A binder for this site faces a mixed surface. It must answer basic and polar side chains while also covering greasy and aromatic ones, all presented on helices. The target is a DUF1722 domain-containing protein from Bacillales, and the chain used may be one domain of it.

Target sequence: MRAQLEKRWREEKYAVLFYSQRHYQAIRTYLKNPQANETKLNAIIEEAKQQPLTQGSMQNACAHMWGYFKKYATASESARYKELLLQLTGDAEEMRCFLAQLADKYSVTYLQNSTILQQKSFGKIVDKGYNKNEYD

The target's basic residues Lys13, Arg28 and Lys70 invite acids. Its Tyr24, Trp66 and Tyr81 offer aromatic faces, its Leu85 and Leu86 want nonpolar cover, and its Gln59 and Asn60 need polar partners.

The first parent sequence is a helical minibinder of 93 residues: MDYEEILRLLEKELRGVEREGKMSEQEYFKLQNIIIKLMKMLDSEQAKELWELHQELPDPNDSGEFSEKSVKEMIKIIRKIIKKVREFIRESQ

Structure prediction before any mutation:
Amino acid sequence: MRAQLEKRWREEKYAVLFYSQRHYQAIRTYLKNPQANETKLNAIIEEAKQQPLTQGSMQNACAHMWGYFKKYATASESARYKELLLQLTGDAEEMRCFLAQLADKYSVTYLQNSTILQQKSFGKIVDKGYNKNEYD
Amino acid sequence: MDYEEILRLLEKELRGVEREGKMSEQEYFKLQNIIIKLMKMLDSEQAKELWELHQELPDPNDSGEFSEKSVKEMIKIIRKIIKKVREFIRESQ
């Protein structure tokens, strides 16, 4: 039903935007169709995740997620976000880890449920430990 | 390539928003990318000043839309960014 489509989209929208602004817009348009279905939605999502990463798409996804923290973030957290944003490399693992930590710290459920912040590498962040003194 | 060309792109995007009185999510994304590119070209202190203005930009709602009030605020902030970058260019010459 429509609720399942909307839940799936909420969980994946920032991952899709991270990889492909074009697919992000295509899904937004597709979901206006009352005949939209989960099989087609999932196919578009997976196609988006196959796109080569670009600075622009990564920056846009990060900016959207950062918007949830602007009012709460400390000066140190804002400075750290800026540093990471200006130096996005690879699949932005360090930024994604940082945003995941903020989502937990500030209890932003929407972002806690966002799959782009739940990549395999985050399971290892807890096990690796982090040097919290670098950013306090 | 240099500040003037990037700044001209930002001015062009601003004029488009001013003319239409509304902003699409695609225009928002382009503005974000241009402003980040400007910050990368500035020294640490100049980038910090631009960052503070950048943080004042309205965010889209969950549907990727901007109210008329948010569009007006967006225009105001982008004008401040343009003015600040022009000051930086003048100071470095």

Structures and outcomes here are computed, not measured: each effect on binding is inferred from how a structure prediction model rates the interface.

### Design 1: p.Ser63Phe

The mutation p.Ser63Phe lowers computed binding, so the parent sequence stands. Binder residue 63 lies in the loop after helix 3, where its backbone hydrogen-bonds to target Arg28. That bond survives with Phe, but the neighboring binder Asp59 no longer packs against target Lys70. A bulky, nonpolar ring probably suits the surroundings of a charged arginine poorly.

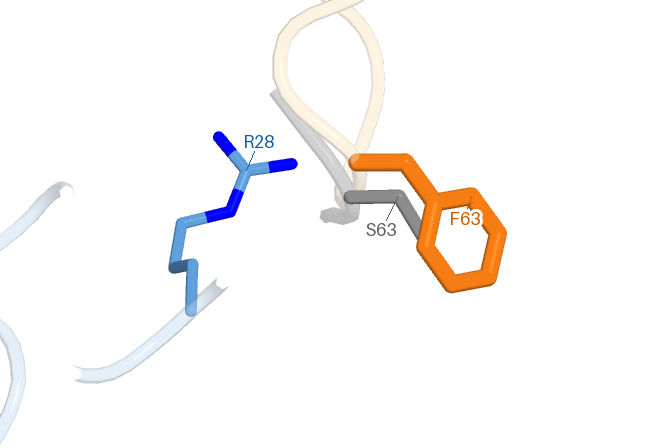
Close-up of p.Ser63Phe, with the old side chain in gray, the new one in orange and the target's Arg28 in blue. Here and below, any dashes link polar atoms that lie close in one sampled model; only those that persist from model to model count as bonds in the text.

### Design 2: p.Phe29His/p.Trp51Met/p.His54Gln

With p.Phe29His/p.Trp51Met/p.His54Gln, the design ranks far lower and is set aside. In the parent sequence, binder Phe29 on helix 2 packs against target Leu17, Gln21, Tyr24, Asn60 and His64. Binder Trp51 on helix 3 covers target Tyr81 and Lys82 and hydrogen-bonds to Ser78, while binder His54 only grazes Lys70. The model finds no reliable placement for the new trio. The more polar His may be a poor substitute for Phe29, though the three changes cannot be separated.

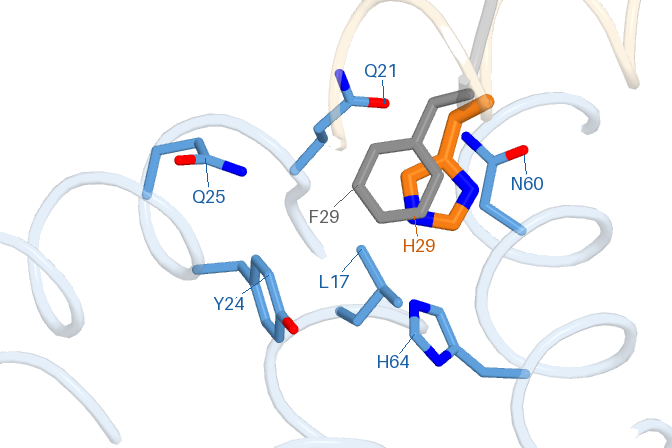
Close-up of p.Phe29His, laid onto the earlier design's pose, with target residues Leu17, Gln21, Tyr24, Gln25, Asn60 and His64.

### Design 3: p.Pro60Ala/p.Asp62Asn/p.Ser63Asp

The loop mutations p.Pro60Ala/p.Asp62Asn/p.Ser63Asp send computed binding down, and the parent sequence is kept. Binder Pro60 packs on target His64, but Ala makes only slight contact there. The backbone bond from binder residue 62 to target Lys13 disappears, while the one from residue 63 to Arg28 remains. Binder Gln32 gains a hydrogen bond to target Asn60, and the backbone of binder Gln55 gains one to Lys70, yet binder Asp59 stops packing on Lys70. Losing the negative charge of Asp62 near basic Lys13 is one plausible cost.

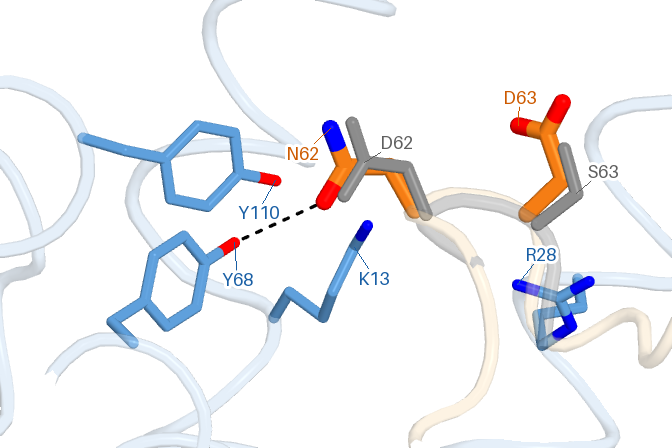
Close-up of p.Asp62Asn and p.Ser63Asp, with target residues Lys13, Arg28, Tyr68 and Tyr110.

### Design 4: p.Gln55Tyr/p.Asp62Glu

The pair p.Gln55Tyr/p.Asp62Glu ranks far lower than the parent sequence, which remains in place. Binder Gln55, on helix 3, hydrogen-bonds to target Trp66, and the backbone of binder Asp62 bonds to target Lys13. Neither contact can be traced in the new design, whose docking is uncertain. Tyr is much larger than Gln and may not fit at position 55, but the pairing leaves the blame unassigned.

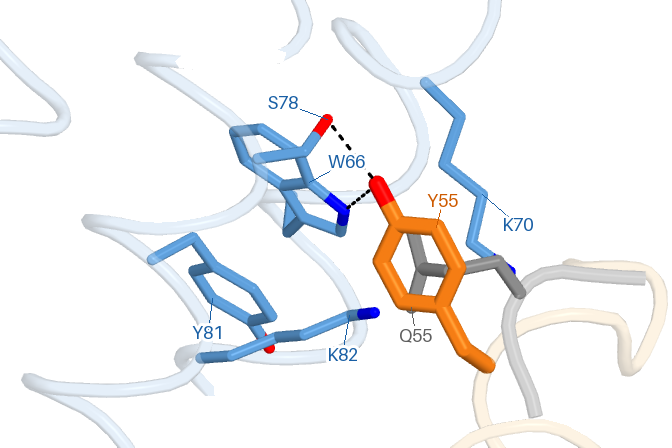
Close-up of p.Gln55Tyr, with target residues Trp66, Lys70, Ser78, Tyr81 and Lys82.

### Design 5: p.Trp51Ile/p.Pro60Tyr

Computed binding falls steeply with p.Trp51Ile/p.Pro60Tyr, and neither mutation is carried forward. Binder Trp51 gives the parent sequence its packing on target Tyr81 and Lys82 and its bond to Ser78; binder Pro60 rests on target His64. The model no longer settles on an interface. Ile is nonpolar but has no aromatic ring to set against Tyr81, a likely weakness, although Tyr60 could also contribute.

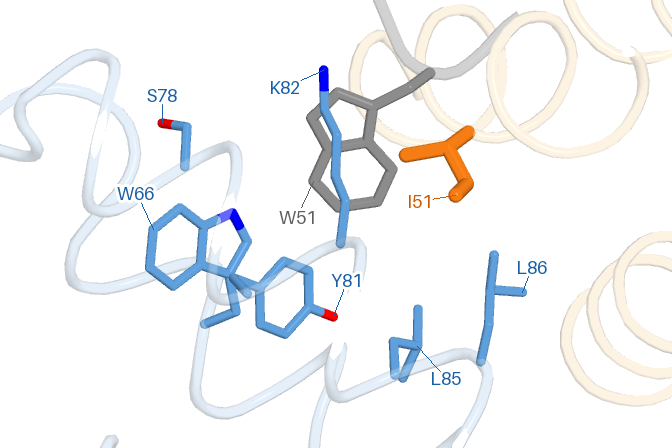
Close-up of p.Trp51Ile, with target residues Trp66, Ser78, Tyr81, Lys82, Leu85 and Leu86.

### Design 6: p.Asn33Gly/p.Gln55Glu

The mutations p.Asn33Gly/p.Gln55Glu make the design rank far lower, so the parent sequence is unchanged. On helix 2, the side chain of binder Asn33 hydrogen-bonds to target Gln59 and Asn60 and to the backbone of Gly56. On helix 3, binder Gln55 bonds to target Trp66. The predicted complex loses its definition. Gly has no side chain with which to replace Asn33's bonds, which probably matters, but the effect of Glu55 is not isolated.

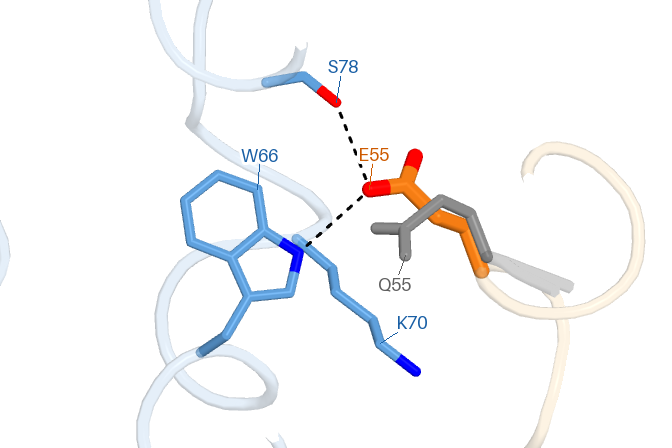
Close-up of p.Gln55Glu, with target residues Trp66, Lys70 and Ser78.

### Design 7: p.Gln55Asn

The single mutation p.Gln55Asn raises computed binding by a wide margin and gives a new parent sequence. Binder Asn55 keeps the hydrogen bond to target Trp66, and its backbone now bonds to target Lys70. Elsewhere, binder Lys40 gains a hydrogen bond to target Gln55. The shorter side chain retains the amide, which may let helix 3 sit better against the target.

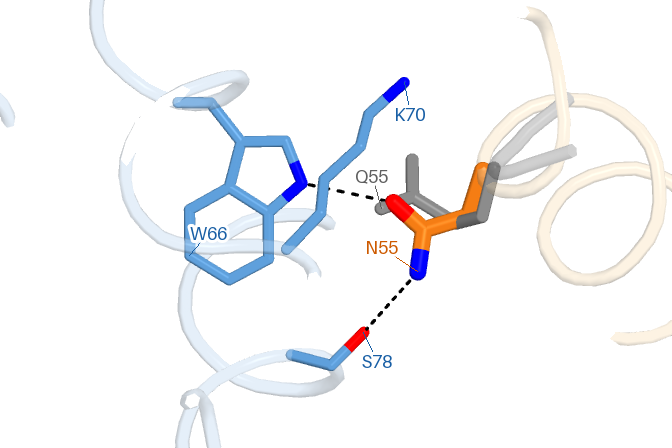
Close-up of p.Gln55Asn, with target residues Trp66, Lys70 and Ser78.

### Design 8: p.Lys30Gln

Alone, p.Lys30Gln ranks lower, and the parent sequence holds. Binder Lys30, on helix 2, has only a marginal contact with target Tyr135, and Gln has no lasting one. Nearby, binder Phe29 loses its packing on target Tyr24, and binder Asn33 loses its contacts with Gly56, while binder Gln32 gains packing on Ala63. Those losses fit the decline, but the contacts do not show why residue 30 would cause them.

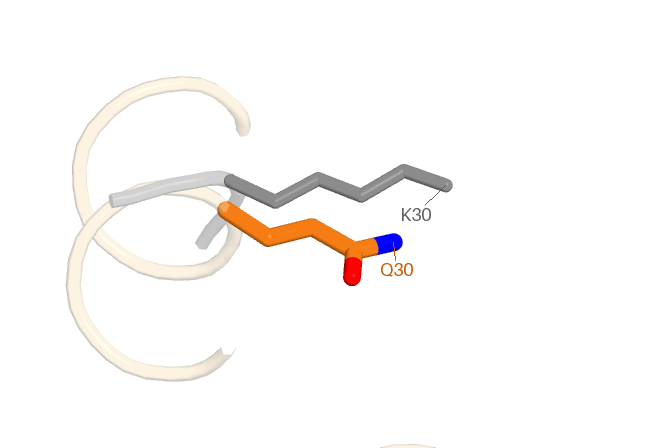
Close-up of p.Lys30Gln, where no target residue lies near enough to be drawn.

### Design 9: p.Leu9Gly/p.Glu25Asp/p.Tyr28Val

The combination p.Leu9Gly/p.Glu25Asp/p.Tyr28Val drops far down the ranking, leaving the parent sequence as it was. Binder Glu25, on helix 2, forms a salt bridge with target Arg28 and hydrogen bonds to Tyr24 and His64. Binder Tyr28 scarcely meets target Ala63, and binder Leu9, on helix 1, has no steady target contact. No dependable interface emerges. Gly is flexible and may loosen helix 1, but nothing here separates the three.

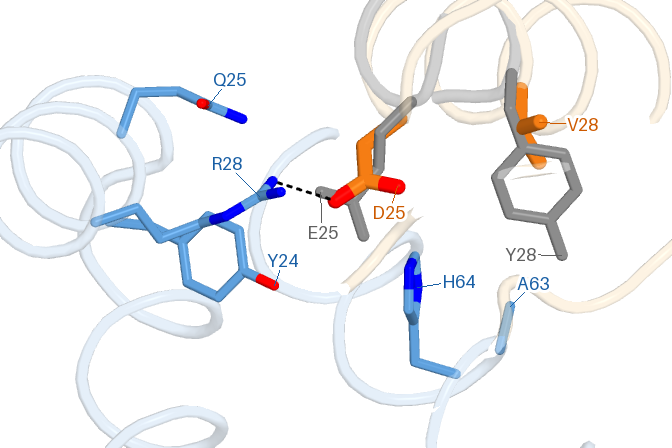
Close-up of p.Glu25Asp and p.Tyr28Val, with target residues Tyr24, Gln25, Arg28, Ala63 and His64.

### Design 10: p.Asn33Glu/p.Trp51Glu/p.Ser63Tyr

With p.Asn33Glu/p.Trp51Glu/p.Ser63Tyr, computed binding goes down sharply, and the design is dropped. The parent sequence uses binder Asn33 to bond with target Gly56, Gln59 and Asn60, binder Trp51 to cover Tyr81 and Lys82, and the backbone of binder Ser63 to reach Arg28. The model cannot place their replacements with confidence. Putting a charged, nonaromatic Glu where Trp51 packs on Tyr81 is a probable liability, among three untested separately.

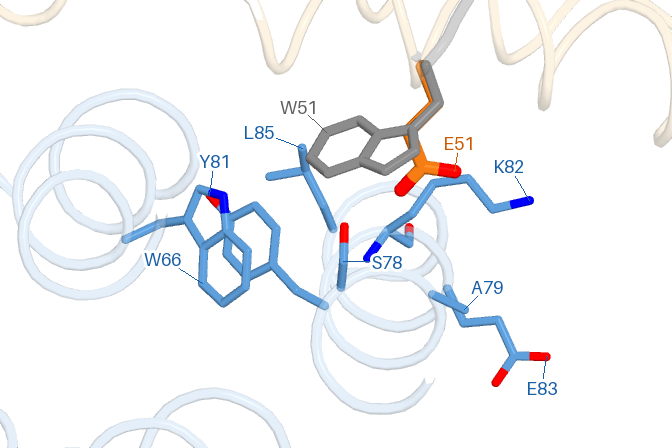
Close-up of p.Trp51Glu, laid onto the earlier design's pose, with target residues Trp66, Ser78, Ala79, Tyr81, Lys82, Glu83 and Leu85.

### Design 11: p.Ile36Leu/p.Lys40Pro/p.Asp62Glu

The set p.Ile36Leu/p.Lys40Pro/p.Asp62Glu ranks far lower, and the parent sequence carries on. On helix 2, binder Ile36 packs on target Gln59 and Leu85, while binder Lys40 lies on Leu86 and bonds to target Gln55. Binder Asp62, in the loop, lightly touches target Lys13, Arg28 and Tyr68. The predicted arrangement becomes unreliable. Proline is a poor helix former, so Pro40 is a likely contributor, though not a proven one.

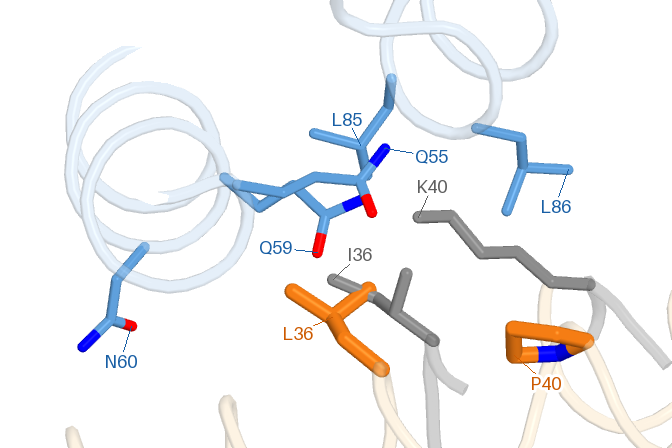
Close-up of p.Ile36Leu and p.Lys40Pro, with target residues Gln55, Gln59, Asn60, Leu85 and Leu86.

### Design 12: p.Glu25Asp/p.Trp51Phe

Together, p.Glu25Asp/p.Trp51Phe raise computed binding and become part of the parent sequence. Binder Asp25 gives up the hydrogen bonds to target Tyr24 and His64 but keeps the salt bridge to Arg28 and packs on Gln25. Binder Phe51 loses the hydrogen bond to target Ser78, yet packs on Ser78, Tyr81 and Lys82. Binder Tyr28 now packs on target His64, and binder Asp59 on Gly67. Both substitutions keep the essential character of the old residue, acid or aromatic, which may explain why they are tolerated; their separate shares are unknown.

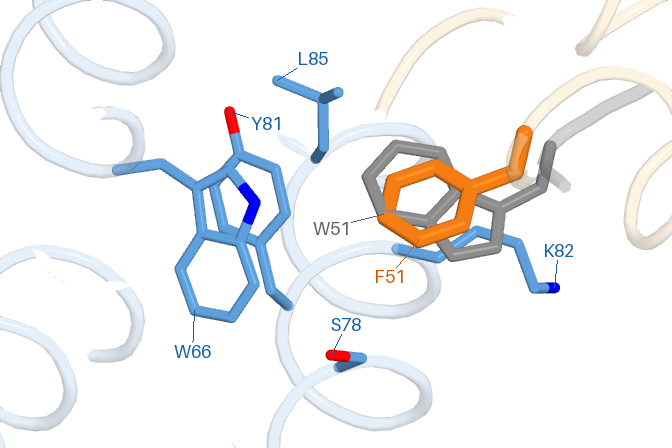
Close-up of p.Trp51Phe, with target residues Trp66, Ser78, Tyr81, Lys82 and Leu85.

### Design 13: p.Asp25Thr/p.Ile36Val/p.Ser63Asn

The mutations p.Asp25Thr/p.Ile36Val/p.Ser63Asn cause a large fall in computed binding, so the parent sequence is retained. There, binder Asp25 pairs with target Arg28, binder Ile36 packs on Gln59 and Leu85, and the backbone of binder Ser63 also bonds to Arg28. The new design has no trustworthy pose. Thr carries no charge and cannot form the salt bridge to Arg28, a plausible reason for some of the loss.

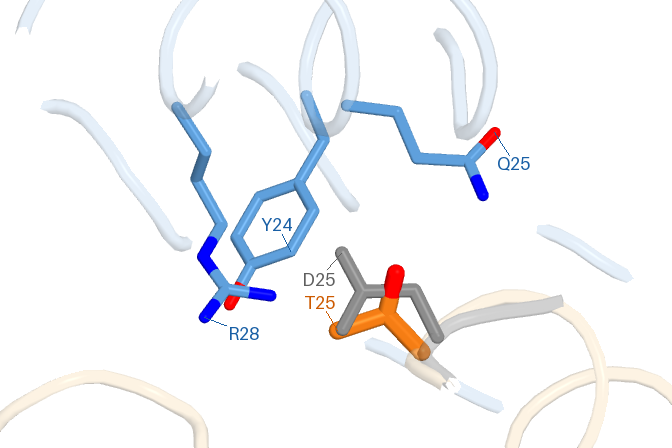
Close-up of p.Asp25Thr, laid onto the earlier design's pose, with target residues Tyr24, Gln25 and Arg28.

### Design 14: p.Tyr28Ser/p.Phe29Tyr/p.His54Gln

The trio p.Tyr28Ser/p.Phe29Tyr/p.His54Gln ranks lower, and the parent sequence stays. Binder Ser28 loses the packing on target His64. Binder Tyr29 gains a hydrogen bond to His64 and packs there and on Asn60, but gives up target Leu17, Gln21, Tyr24 and Gln25. Binder Gln54 merely brushes Leu85. Binder Asn33 also loses its bond to the Gly56 backbone, and binder Asp25 and Asp59 lose packing. One added polar bond probably does not repay so much lost cover.

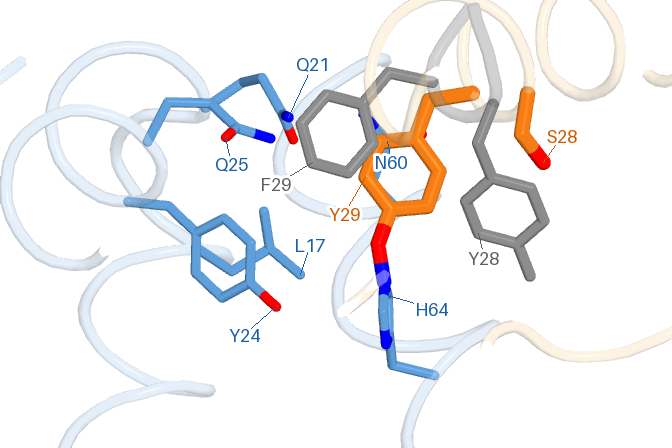
Close-up of p.Phe29Tyr and p.Tyr28Ser, with target residues Leu17, Gln21, Tyr24, Gln25, Asn60 and His64.

### Design 15: p.Phe29Tyr/p.Phe51Ser

The double mutation p.Phe29Tyr/p.Phe51Ser ranks far lower and goes no further. In the parent sequence, binder Phe29 spans target Leu17, Gln21, Tyr24, Gln25 and Asn60, and binder Phe51 packs on Ser78, Tyr81 and Lys82. With both changed, the binding pose is no longer well defined. Ser is small and polar and cannot replace the ring of Phe51, a likely though unisolated cause.

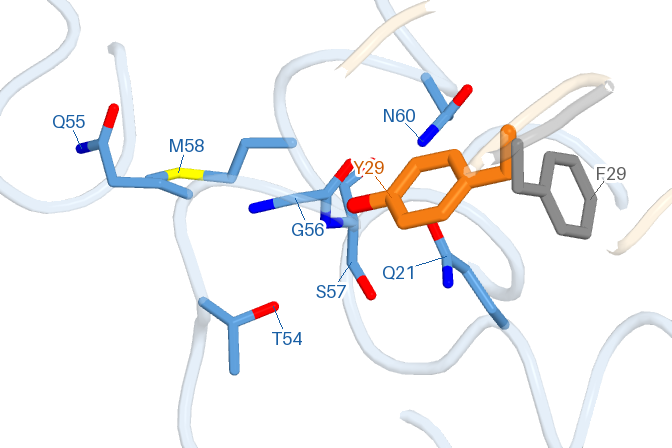
Close-up of p.Phe29Tyr, laid onto the earlier design's pose, with target residues Gln21, Thr54, Gln55, Gly56, Ser57, Met58 and Asn60.

### Design 16: p.Tyr28Val/p.Gln32Asn/p.Ser63Asp

With p.Tyr28Val/p.Gln32Asn/p.Ser63Asp, the design ranks higher and replaces the parent sequence. Binder Val28 trades packing on target His64 for faint contact with Asn60 and His64. Binder Asn32, on helix 2, turns a marginal contact into a hydrogen bond to target Asn60, and the backbone of binder Asp63 still bonds to Arg28. Binder Asn33 loses its bond to target Gln59. The new polar pairing at Asn60 may help, but the three mutations share the credit.

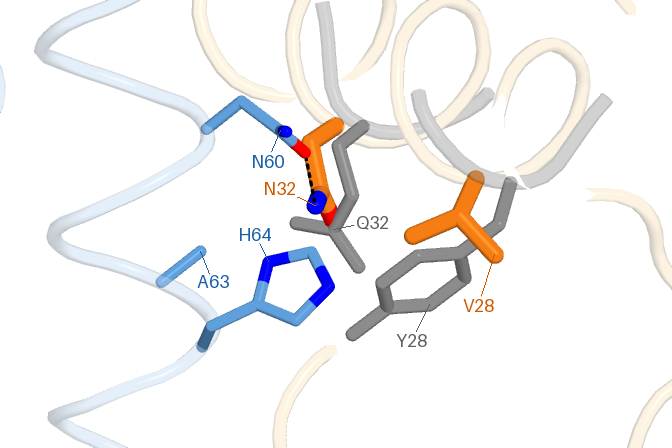
Close-up of p.Gln32Asn and p.Tyr28Val, with target residues Asn60, Ala63 and His64.

The last design is the overall best, with computed binding far above the start: MDYEEILRLLEKELRGVEREGKMSDQEVFKLNNIIIKLMKMLDSEQAKELFELHNELPDPNDDGEFSEKSVKEMIKIIRKIIKKVREFIRESQ

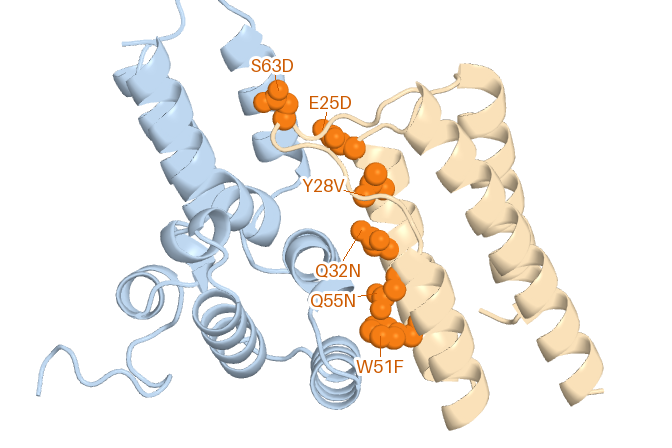
The whole final complex, with the target in pale blue, the binder in pale orange and the side chains that differ from the start as orange spheres.

### What this target wants from a binder

The clearest lesson is at binder position 55. The predictions favor Asn, which bonds to target Trp66 and, through its backbone, to Lys70. This gain is large and comes from a single mutation. Tyr and Glu there appear only in failing combinations.

Position 51 favors an aromatic ring over target Tyr81 and Lys82. Trp and Phe both serve, while Met, Ile, Glu and Ser all occur in designs that rank far lower, always with other changes. Position 29 favors Phe for broad nonpolar cover; His and Tyr fare worse, again in company. Ile36 is best kept against target Gln59 and Leu85, and Lys40 against Leu86, with proline avoided in that helix.

Position 25 needs an acid for target Arg28. Asp is in the best design, though it also appears in a failed trio. Asn33 and Asn32 supply polar contacts near target Gly56 and Asn60, and replacing Asn33 with Gly or Glu accompanies large losses.

In the loop, Asp59 forms a salt bridge with target Lys70, and Asp62 is best left alone near Lys13 and Tyr68. Position 63 disfavors Phe, as a single mutation shows. Asp there joins one losing and one winning set, so its own value is unsettled, as is that of Val28. Lys30 is better kept, for reasons the contacts leave unclear.